Side chains and their contacts in a minibinder for an archaeal HxlR-type protein

Our target is an archaeal protein containing an HxlR-type helix-turn-helix domain, a fold commonly used to bind DNA.

Target sequence: MTSNCNPTYGGVDDILELLTKSKSLHILMVMDRKNKPLRFSDLKKLVDSSSTTISRRLKELEAHGLVTRTVIGGVGNMSEYSITSDTKSLSPIIQSLFDWVEKRSKE

Starting design, a minibinder of 87 residues: HLSQEELQELLDEFIDELYDVVEETGSEKIAKVYELVVSAAKSGSLKEKLERIKKILDENFSEEEGNKELGDAYKFFMKIYEDEKNQ

In silico complex, binder last:
């Protein structure tokens, strides 16, 4: 239980919990494919989800080091969102999962 | 229920989206509204900020005009406003 357990299993559990929340993977995949900083409004258009859901997911993804928020200036705290190197290293794994599901759906 | 911190974050995102509307439309009216909204959001409690912004929007747009000219941004703010009032 606590001794000599491979902590990697707990780490996998933690990341899966984050990634299985509604729209988490979709947000990461969109950001990876666009490969440039995106505004909140861009993400709303691309992900087709409520503002509340996108805001919560972005905060959670940022807290886990998968997304960064950069204030680009202006009086209104204008921000852009980008994926991190951690997400870039995770991207092929996410793509493989997507491909596997797509292949299953086609039989 | 949304926390006060979550509602403040959504308000910040609304203001960011309102700026995008200014850029997309080039509207002087919307640009003036944006400046007033930014000023209204600088100080006070979240409730005070939302009430000031609601008043600014009401003074410049009917409900129909707000949906037409500000689009999704208008609905976004109204949802934040309603969520704060409903606790």

The target's site is rich in positive charge, from Arg39, Lys44, Lys45, Arg56 and Lys59. It also offers hydroxyl groups on Ser41, Ser51, Ser55 and Tyr81, and nonpolar surface on Phe40, Val75 and Met78. The binder meets it mainly with helix 1, helped by helices 2 and 5.

Every structure and binding outcome here is computed, not measured. Each trial edits the best design so far, which we call the reference.

Trial 1. Rank aspartate 16 to isoleucine against the starting design: which is predicted to bind more strongly? Prediction: the starting design, which remains the reference. Binder Asp16, in helix 1, rests against target Met78. Isoleucine might seem a good neighbor for methionine, but the variant cannot be placed reliably on the target, so we have no new contacts to interpret.

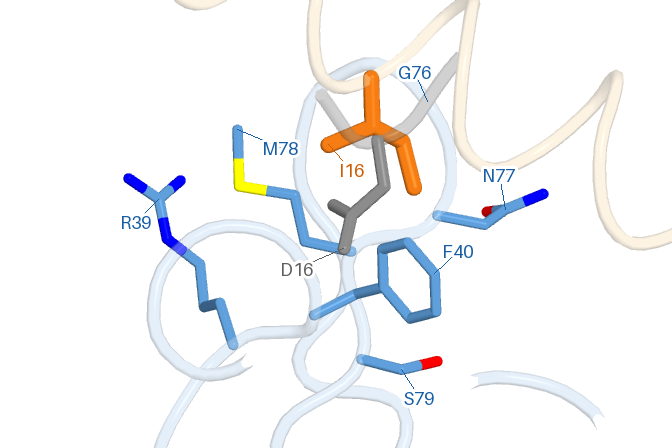
Aspartate 16 to isoleucine, with the old side chain gray, the new one orange, and target residues including Arg39, Phe40 and Met78 blue. Throughout, dashed lines are the polar contacts of just the one model drawn; the text follows the consensus of the predictions, so the two can differ.

Trial 2. After tyrosine 19 to tryptophan, does modelled binding go down? Prediction: no, it stays about level, and we keep the reference. Either ring at this helix 1 position lies against target Met78, so the extra aromatic surface apparently adds little.

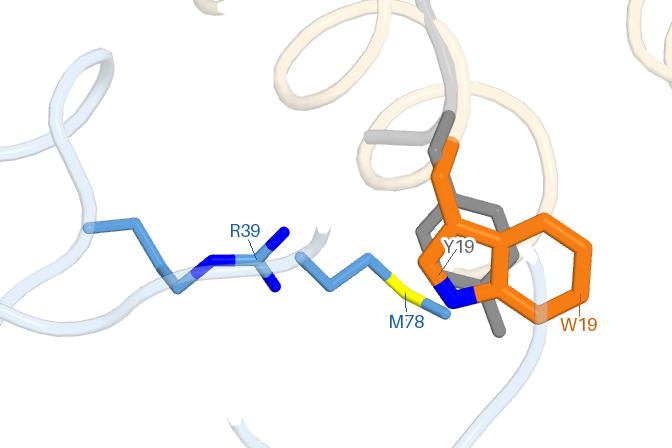
Tyrosine 19 to tryptophan, beside target Arg39 and Met78.

Trial 3. Should we expect phenylalanine 76 to aspartate to make a weaker binder? Prediction: no, a roughly equivalent one, and the reference stands. In helix 5, binder Phe76 contacts target Phe40 and Ser51. Aspartate instead forms a salt bridge with target Lys44 and a hydrogen bond to Ser51, while binder Asp16 leaves target Met78. The polar gains seem to balance the lost packing.

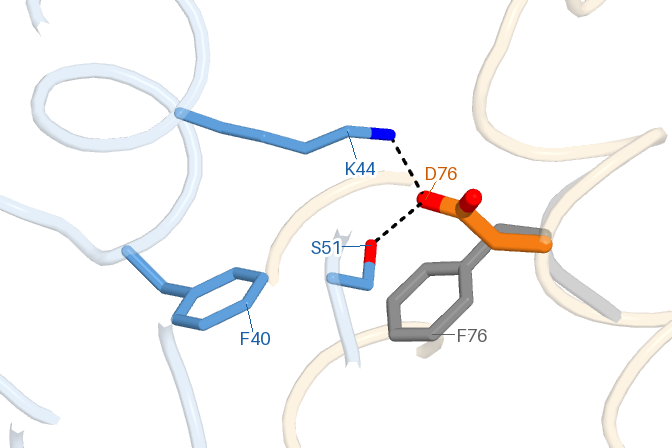
Phenylalanine 76 to aspartate, with target Phe40, Lys44 and Ser51.

Trial 4. Is tyrosine 19 to lysine likely to harm binding? Prediction: no, it helps greatly, and this variant becomes the reference. Lysine keeps the contact with target Met78 but puts positive charge near target Arg39, normally a liability.

The whole binder shifts, however. Its Glu9 gains a salt bridge with target Arg69, and its Glu13 a hydrogen bond to target Ser55. Meanwhile its Glu6 loses target Arg56, and its Asp20 loses bonds to target Arg39 and Ser41. The benefit may come from this new seating, since the lysine's own contacts do not explain it.

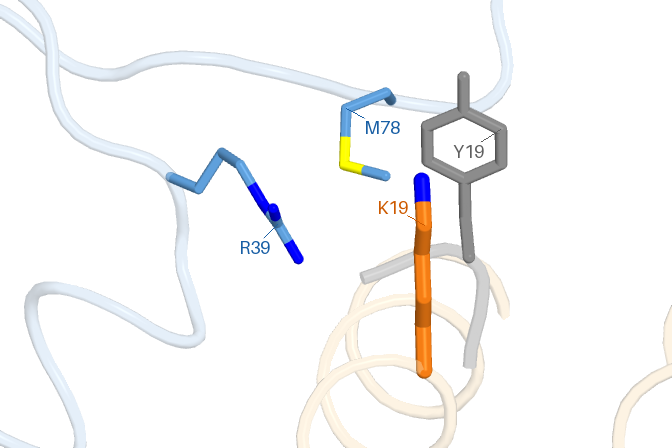
Tyrosine 19 to lysine, beside target Arg39 and Met78.

Trial 5. True or false: glutamate 9 to glutamine, together with aspartate 16 to asparagine, would favor modelled binding. Prediction: false; the pair strongly disfavors it and is dropped. In the reference, binder Glu9 pairs with target Arg69. Binder Asp16 pairs with target Arg39 and hydrogen-bonds to target Ser41 and the Phe40 backbone. The amides preserve size but remove charge, and no dependable pose emerges. Lost salt bridges are a plausible cause, though we cannot divide the blame.

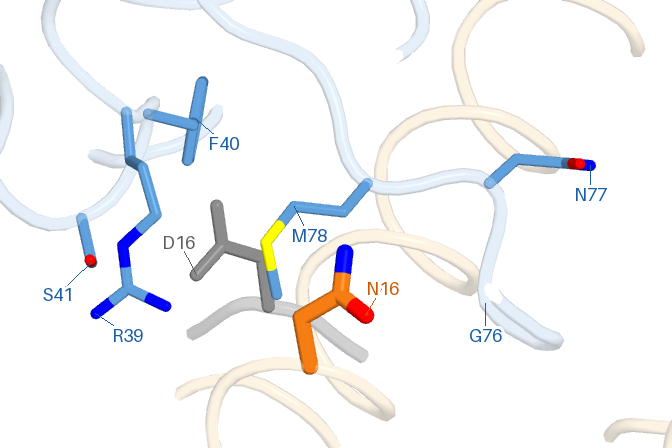
Aspartate 16 to asparagine, among target Arg39, Phe40, Ser41 and Met78.

Trial 6. Set aspartate 72 to glutamate plus phenylalanine 76 to aspartate against the reference: which is expected to bind better? Prediction: the reference, so it stays. Binder Asp72, in helix 5, bonds to target Lys44 and Ser51, whereas the longer glutamate finds no lasting partner. Binder Asp76 takes up those same target residues, giving up the ring's packing. Elsewhere, binder Glu9 loses target Arg69 and binder Glu6 regains target Arg56. Perhaps the two new acids compete for one spot, but neither edit is isolated on this reference.

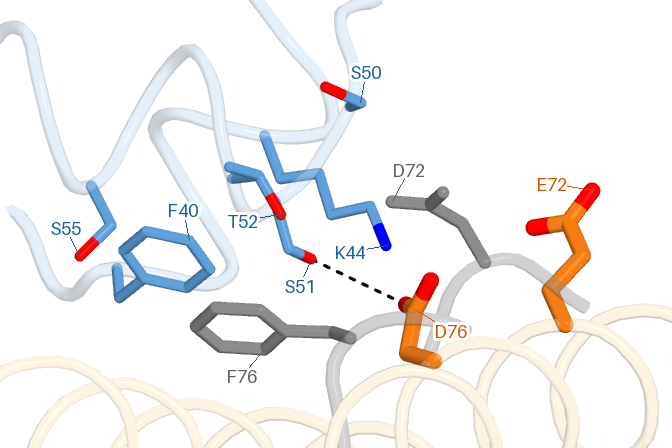
Aspartate 72 to glutamate and phenylalanine 76 to aspartate, near target Phe40, Lys44 and Ser51.

Trial 7. With aspartate 72 to histidine, does computed binding fall? Prediction: yes, steeply, and aspartate is retained. A bulkier, mostly neutral ring is a poor substitute for a small acid facing target Lys44 and Ser51. That explanation is an inference, because the variant's position on the target is uncertain.

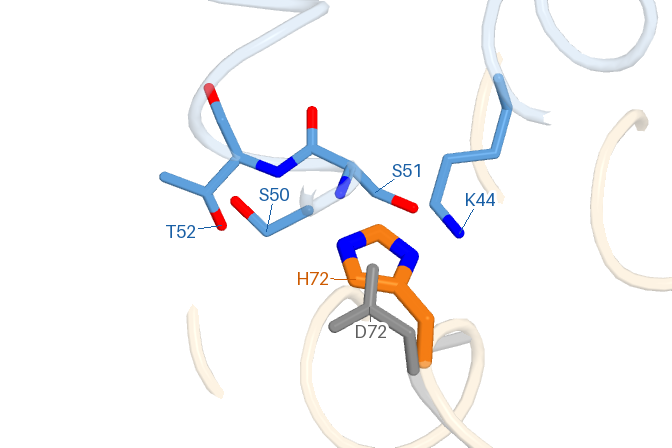
Aspartate 72 to histidine, laid onto the earlier design's pose near target Lys44, Ser50, Ser51 and Thr52.

Trial 8. Might aspartate 20 to glutamine give a weaker predicted binder? Prediction: yes, a much weaker one, so we set it aside. Binder Asp20, in helix 1, forms a salt bridge with target Lys45. Glutamine instead leans on target Arg39 and hydrogen-bonds to Ser41. The binder moves, separating its Glu9 from target Arg69 and breaking its Glu13 bond to target Ser55. That rearrangement around a longer side chain may matter more than the missing charge.

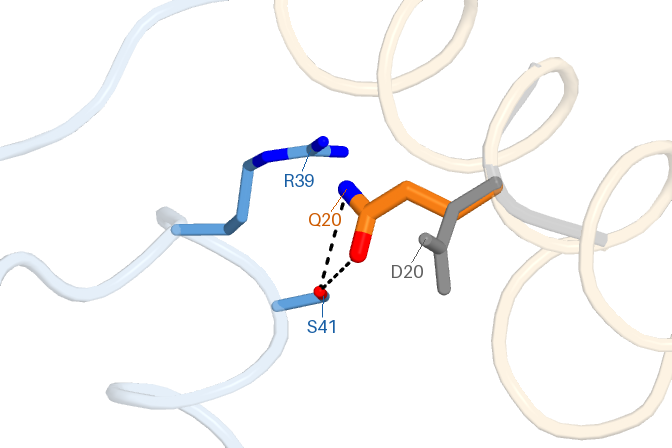
Aspartate 20 to glutamine, with the old binder laid onto the new pose beside target Arg39 and Ser41.

Trial 9. Is glutamate 17 to tyrosine likely to be harmful? Prediction: yes, very harmful, and the reference is unchanged. Binder Glu17 reaches from helix 1 to hydrogen-bond with target Ser51. With tyrosine there is no convincing arrangement of the complex; a rigid ring may be unable to fit where the flexible acid does.

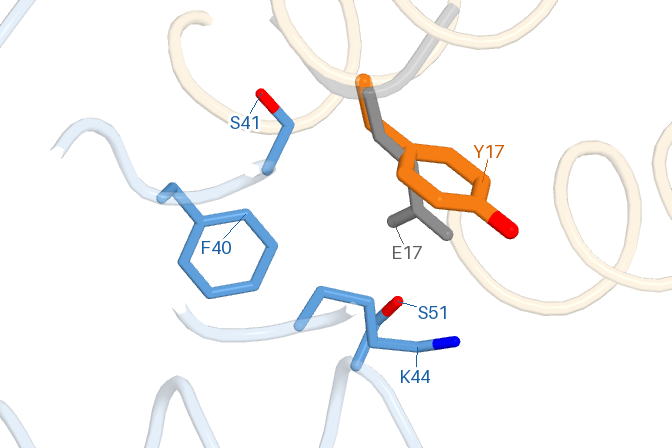
Glutamate 17 to tyrosine, laid onto the earlier design's pose among target Phe40, Ser41, Lys44 and Ser51.

Trial 10. True or false: glutamate 9 to aspartate with aspartate 16 to isoleucine would improve predicted binding. Prediction: false; it becomes far worse, and neither edit is kept. One edit shortens the acid that reaches target Arg69. The other removes the carboxylate that engages target Arg39, Phe40 and Ser41. The variant has no trustworthy pose. Isoleucine alone was harmful in trial 1, which makes it a suspect without clearing its companion.

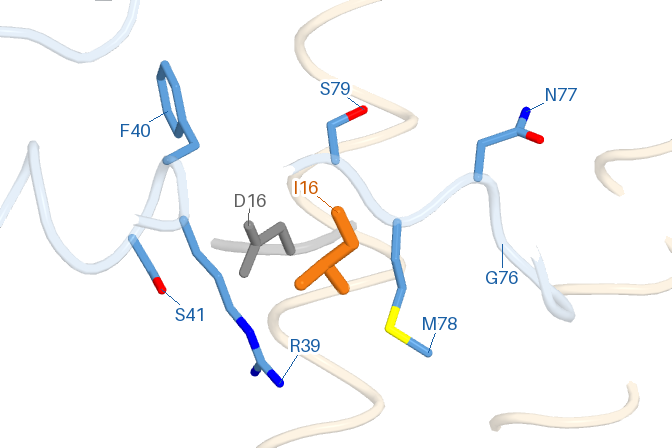
Aspartate 16 to isoleucine, surrounded by target Arg39, Phe40, Ser41 and Met78.

Trial 11. Compare glutamate 13 to histidine with the reference: which has the stronger modelled binding? Prediction: the variant, which becomes our reference. Binder Glu13, in helix 1, touches target Phe40, hydrogen-bonds to Ser55 and Tyr81, and pairs with Lys59. Histidine gives up the salt bridge but keeps the hydrogen bonds and adds packing against Ser55.

Binder Asp16 and Glu17 also settle against target Phe40, although binder Phe76 leaves it and binder Asp72 loses its bonds to target Ser51. A ring that can both pack and hydrogen-bond seems to suit this mixed patch.

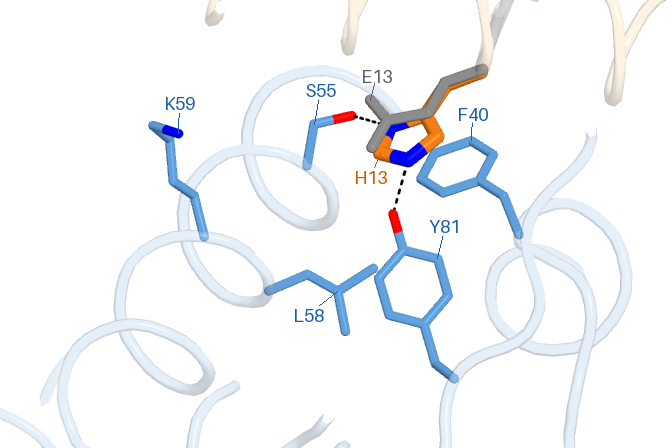
Glutamate 13 to histidine, with target Phe40, Ser55, Leu58, Lys59 and Tyr81.

Trial 12. After lysine 19 to aspartate, does predicted binding drop? Prediction: yes, it drops, so lysine stays. Aspartate replaces the like-charge approach to target Arg39 with a salt bridge, and it contacts target Met78. Yet binder Glu23 loses its own bridge to Arg39, and binder Asp16 loses a backbone hydrogen bond there. The new acid may simply draw the arginine away from existing partners.

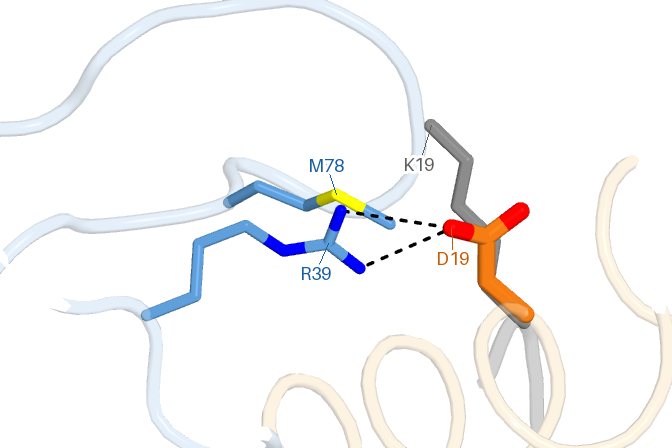
Lysine 19 to aspartate, beside target Arg39 and Met78.

Trial 13. Would you expect glutamate 17 to threonine to weaken the binder? Prediction: yes, it is weaker, and we keep glutamate. Binder Glu17 now lies along target Phe40 and bonds to Ser51, while threonine only grazes target Phe40 and Ser41. Salt bridges from binder Asp12 to target Arg69 and binder Asp72 to target Lys44 also disappear. Taken with the tyrosine result, this suggests that position 17 needs reach and flexibility, and perhaps charge.

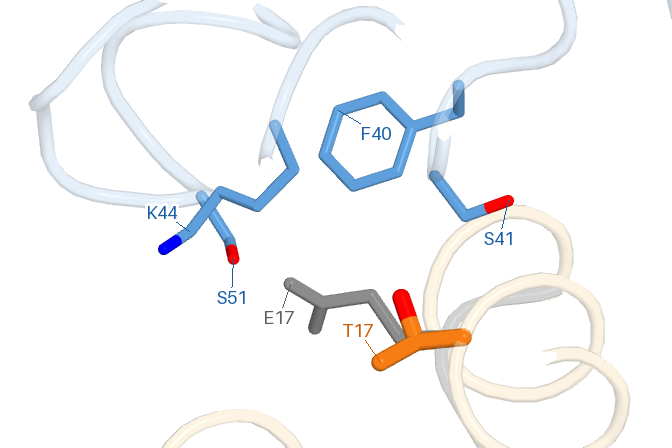
Glutamate 17 to threonine, among target Phe40, Ser41, Lys44 and Ser51.

Trial 14. Are aspartate 20 to alanine and phenylalanine 76 to aspartate likely to do harm together? Prediction: no, they are beneficial, and both enter the reference. Alanine surrenders the bridge to target Lys45 and only brushes Arg39 and Ser41. Binder Phe76 had merely rested on target Ser51; aspartate hydrogen-bonds to it and pairs with target Lys44.

Binder Glu6, Leu10 and Asp12 gain contacts with target Arg56, Ser51 and Gly76 respectively, while Asp12 loses target Arg69 and binder His13 its bond to target Tyr81. Asp76 was neutral alone on the starting design and part of a losing pair later, so the credit here belongs to the combination.

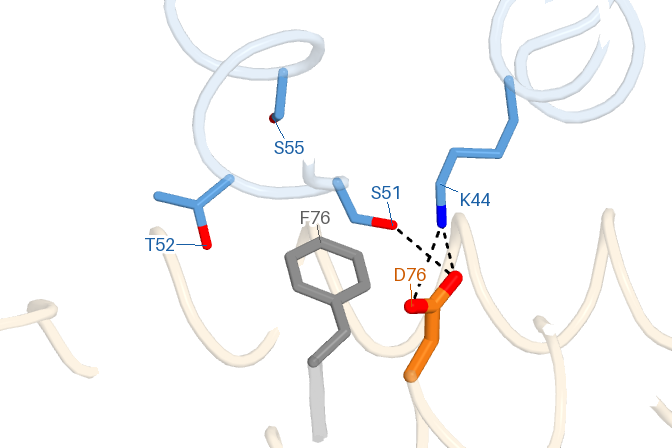
Phenylalanine 76 to aspartate, near target Lys44, Ser51, Thr52 and Ser55.

Trial 15. True or false: aspartate 12 to isoleucine plus isoleucine 15 to leucine would favor computed binding. Prediction: false; it is essentially unaffected, and the reference holds. Both helix 1 positions face a target loop. Binder Ile12 touches target Gly76 as aspartate did, and binder Leu15 turns a glancing contact with target Val75 into packing. Extra nonpolar contact here apparently earns little.

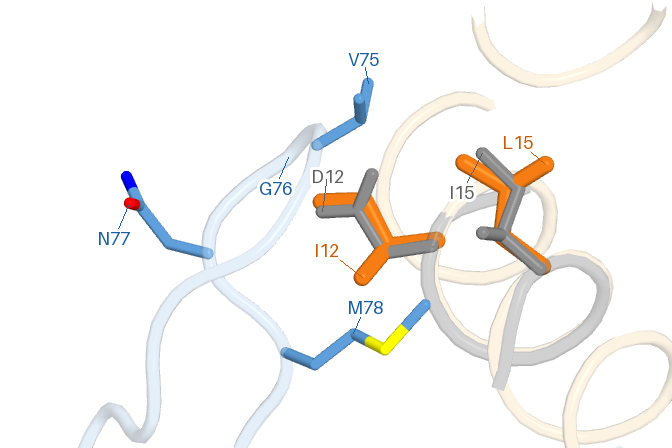
Aspartate 12 to isoleucine and isoleucine 15 to leucine, facing target Val75, Gly76, Asn77 and Met78.

Trial 16. Rank leucine 2 to aspartate with valine 38 to glutamate against the reference: which is predicted to bind more strongly? Prediction: neither; they look equivalent, so the edits are not kept. Binder Leu2, in a loop, scarcely reaches target Thr52 and Arg56, and aspartate makes no persistent contact. In helix 2, binder Glu38 meets target Val75 just as valine did. Both positions appear tolerant.

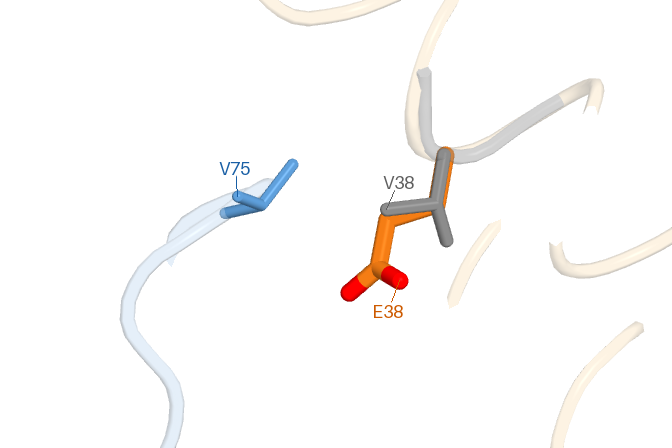
Valine 38 to glutamate, beside target Val75.

The best design overall comes from trial 14 and is predicted to bind far better than the start. It carries glutamate 13 to histidine, tyrosine 19 to lysine, aspartate 20 to alanine and phenylalanine 76 to aspartate.

Final sequence: HLSQEELQELLDHFIDELKAVVEETGSEKIAKVYELVVSAAKSGSLKEKLERIKKILDENFSEEEGNKELGDAYKDFMKIYEDEKNQ

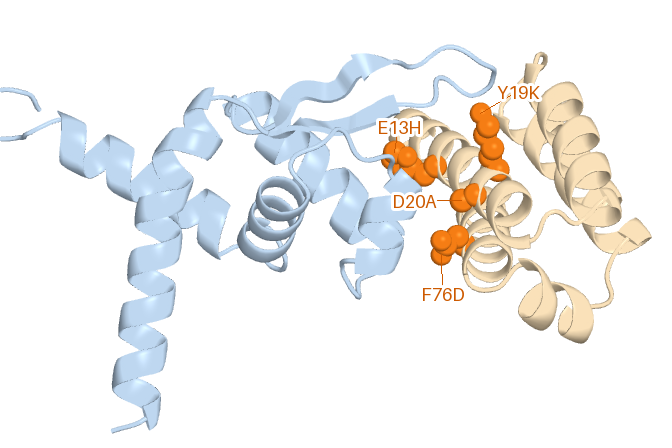
The whole final complex, with the target pale blue, the binder pale orange, and side chains that differ from the start as orange spheres.

So what does this target want? The predictions favor an acidic helix 1, with binder Glu6, Glu9, Glu23 and Glu24 meeting target Arg56, Lys59, Arg39 and Lys45 respectively. At its center they favor aspartate at 16 for target Arg39, Phe40 and Ser41, glutamate at 17 for target Phe40 and Lys44, and histidine at 13 for target Phe40 and Ser55. They prefer lysine at 19 to an aromatic or an acid, and a small alanine at 20 combined with aspartate at 76.

They disfavor replacing binder Asp16 or Glu17, putting glutamine at 20, or enlarging Asp72, even though that residue is not among the final contacts. Binder positions 2, 12, 15 and 38 look more forgiving. Throughout, they reward a new salt bridge only in context, so check what its neighbors lose.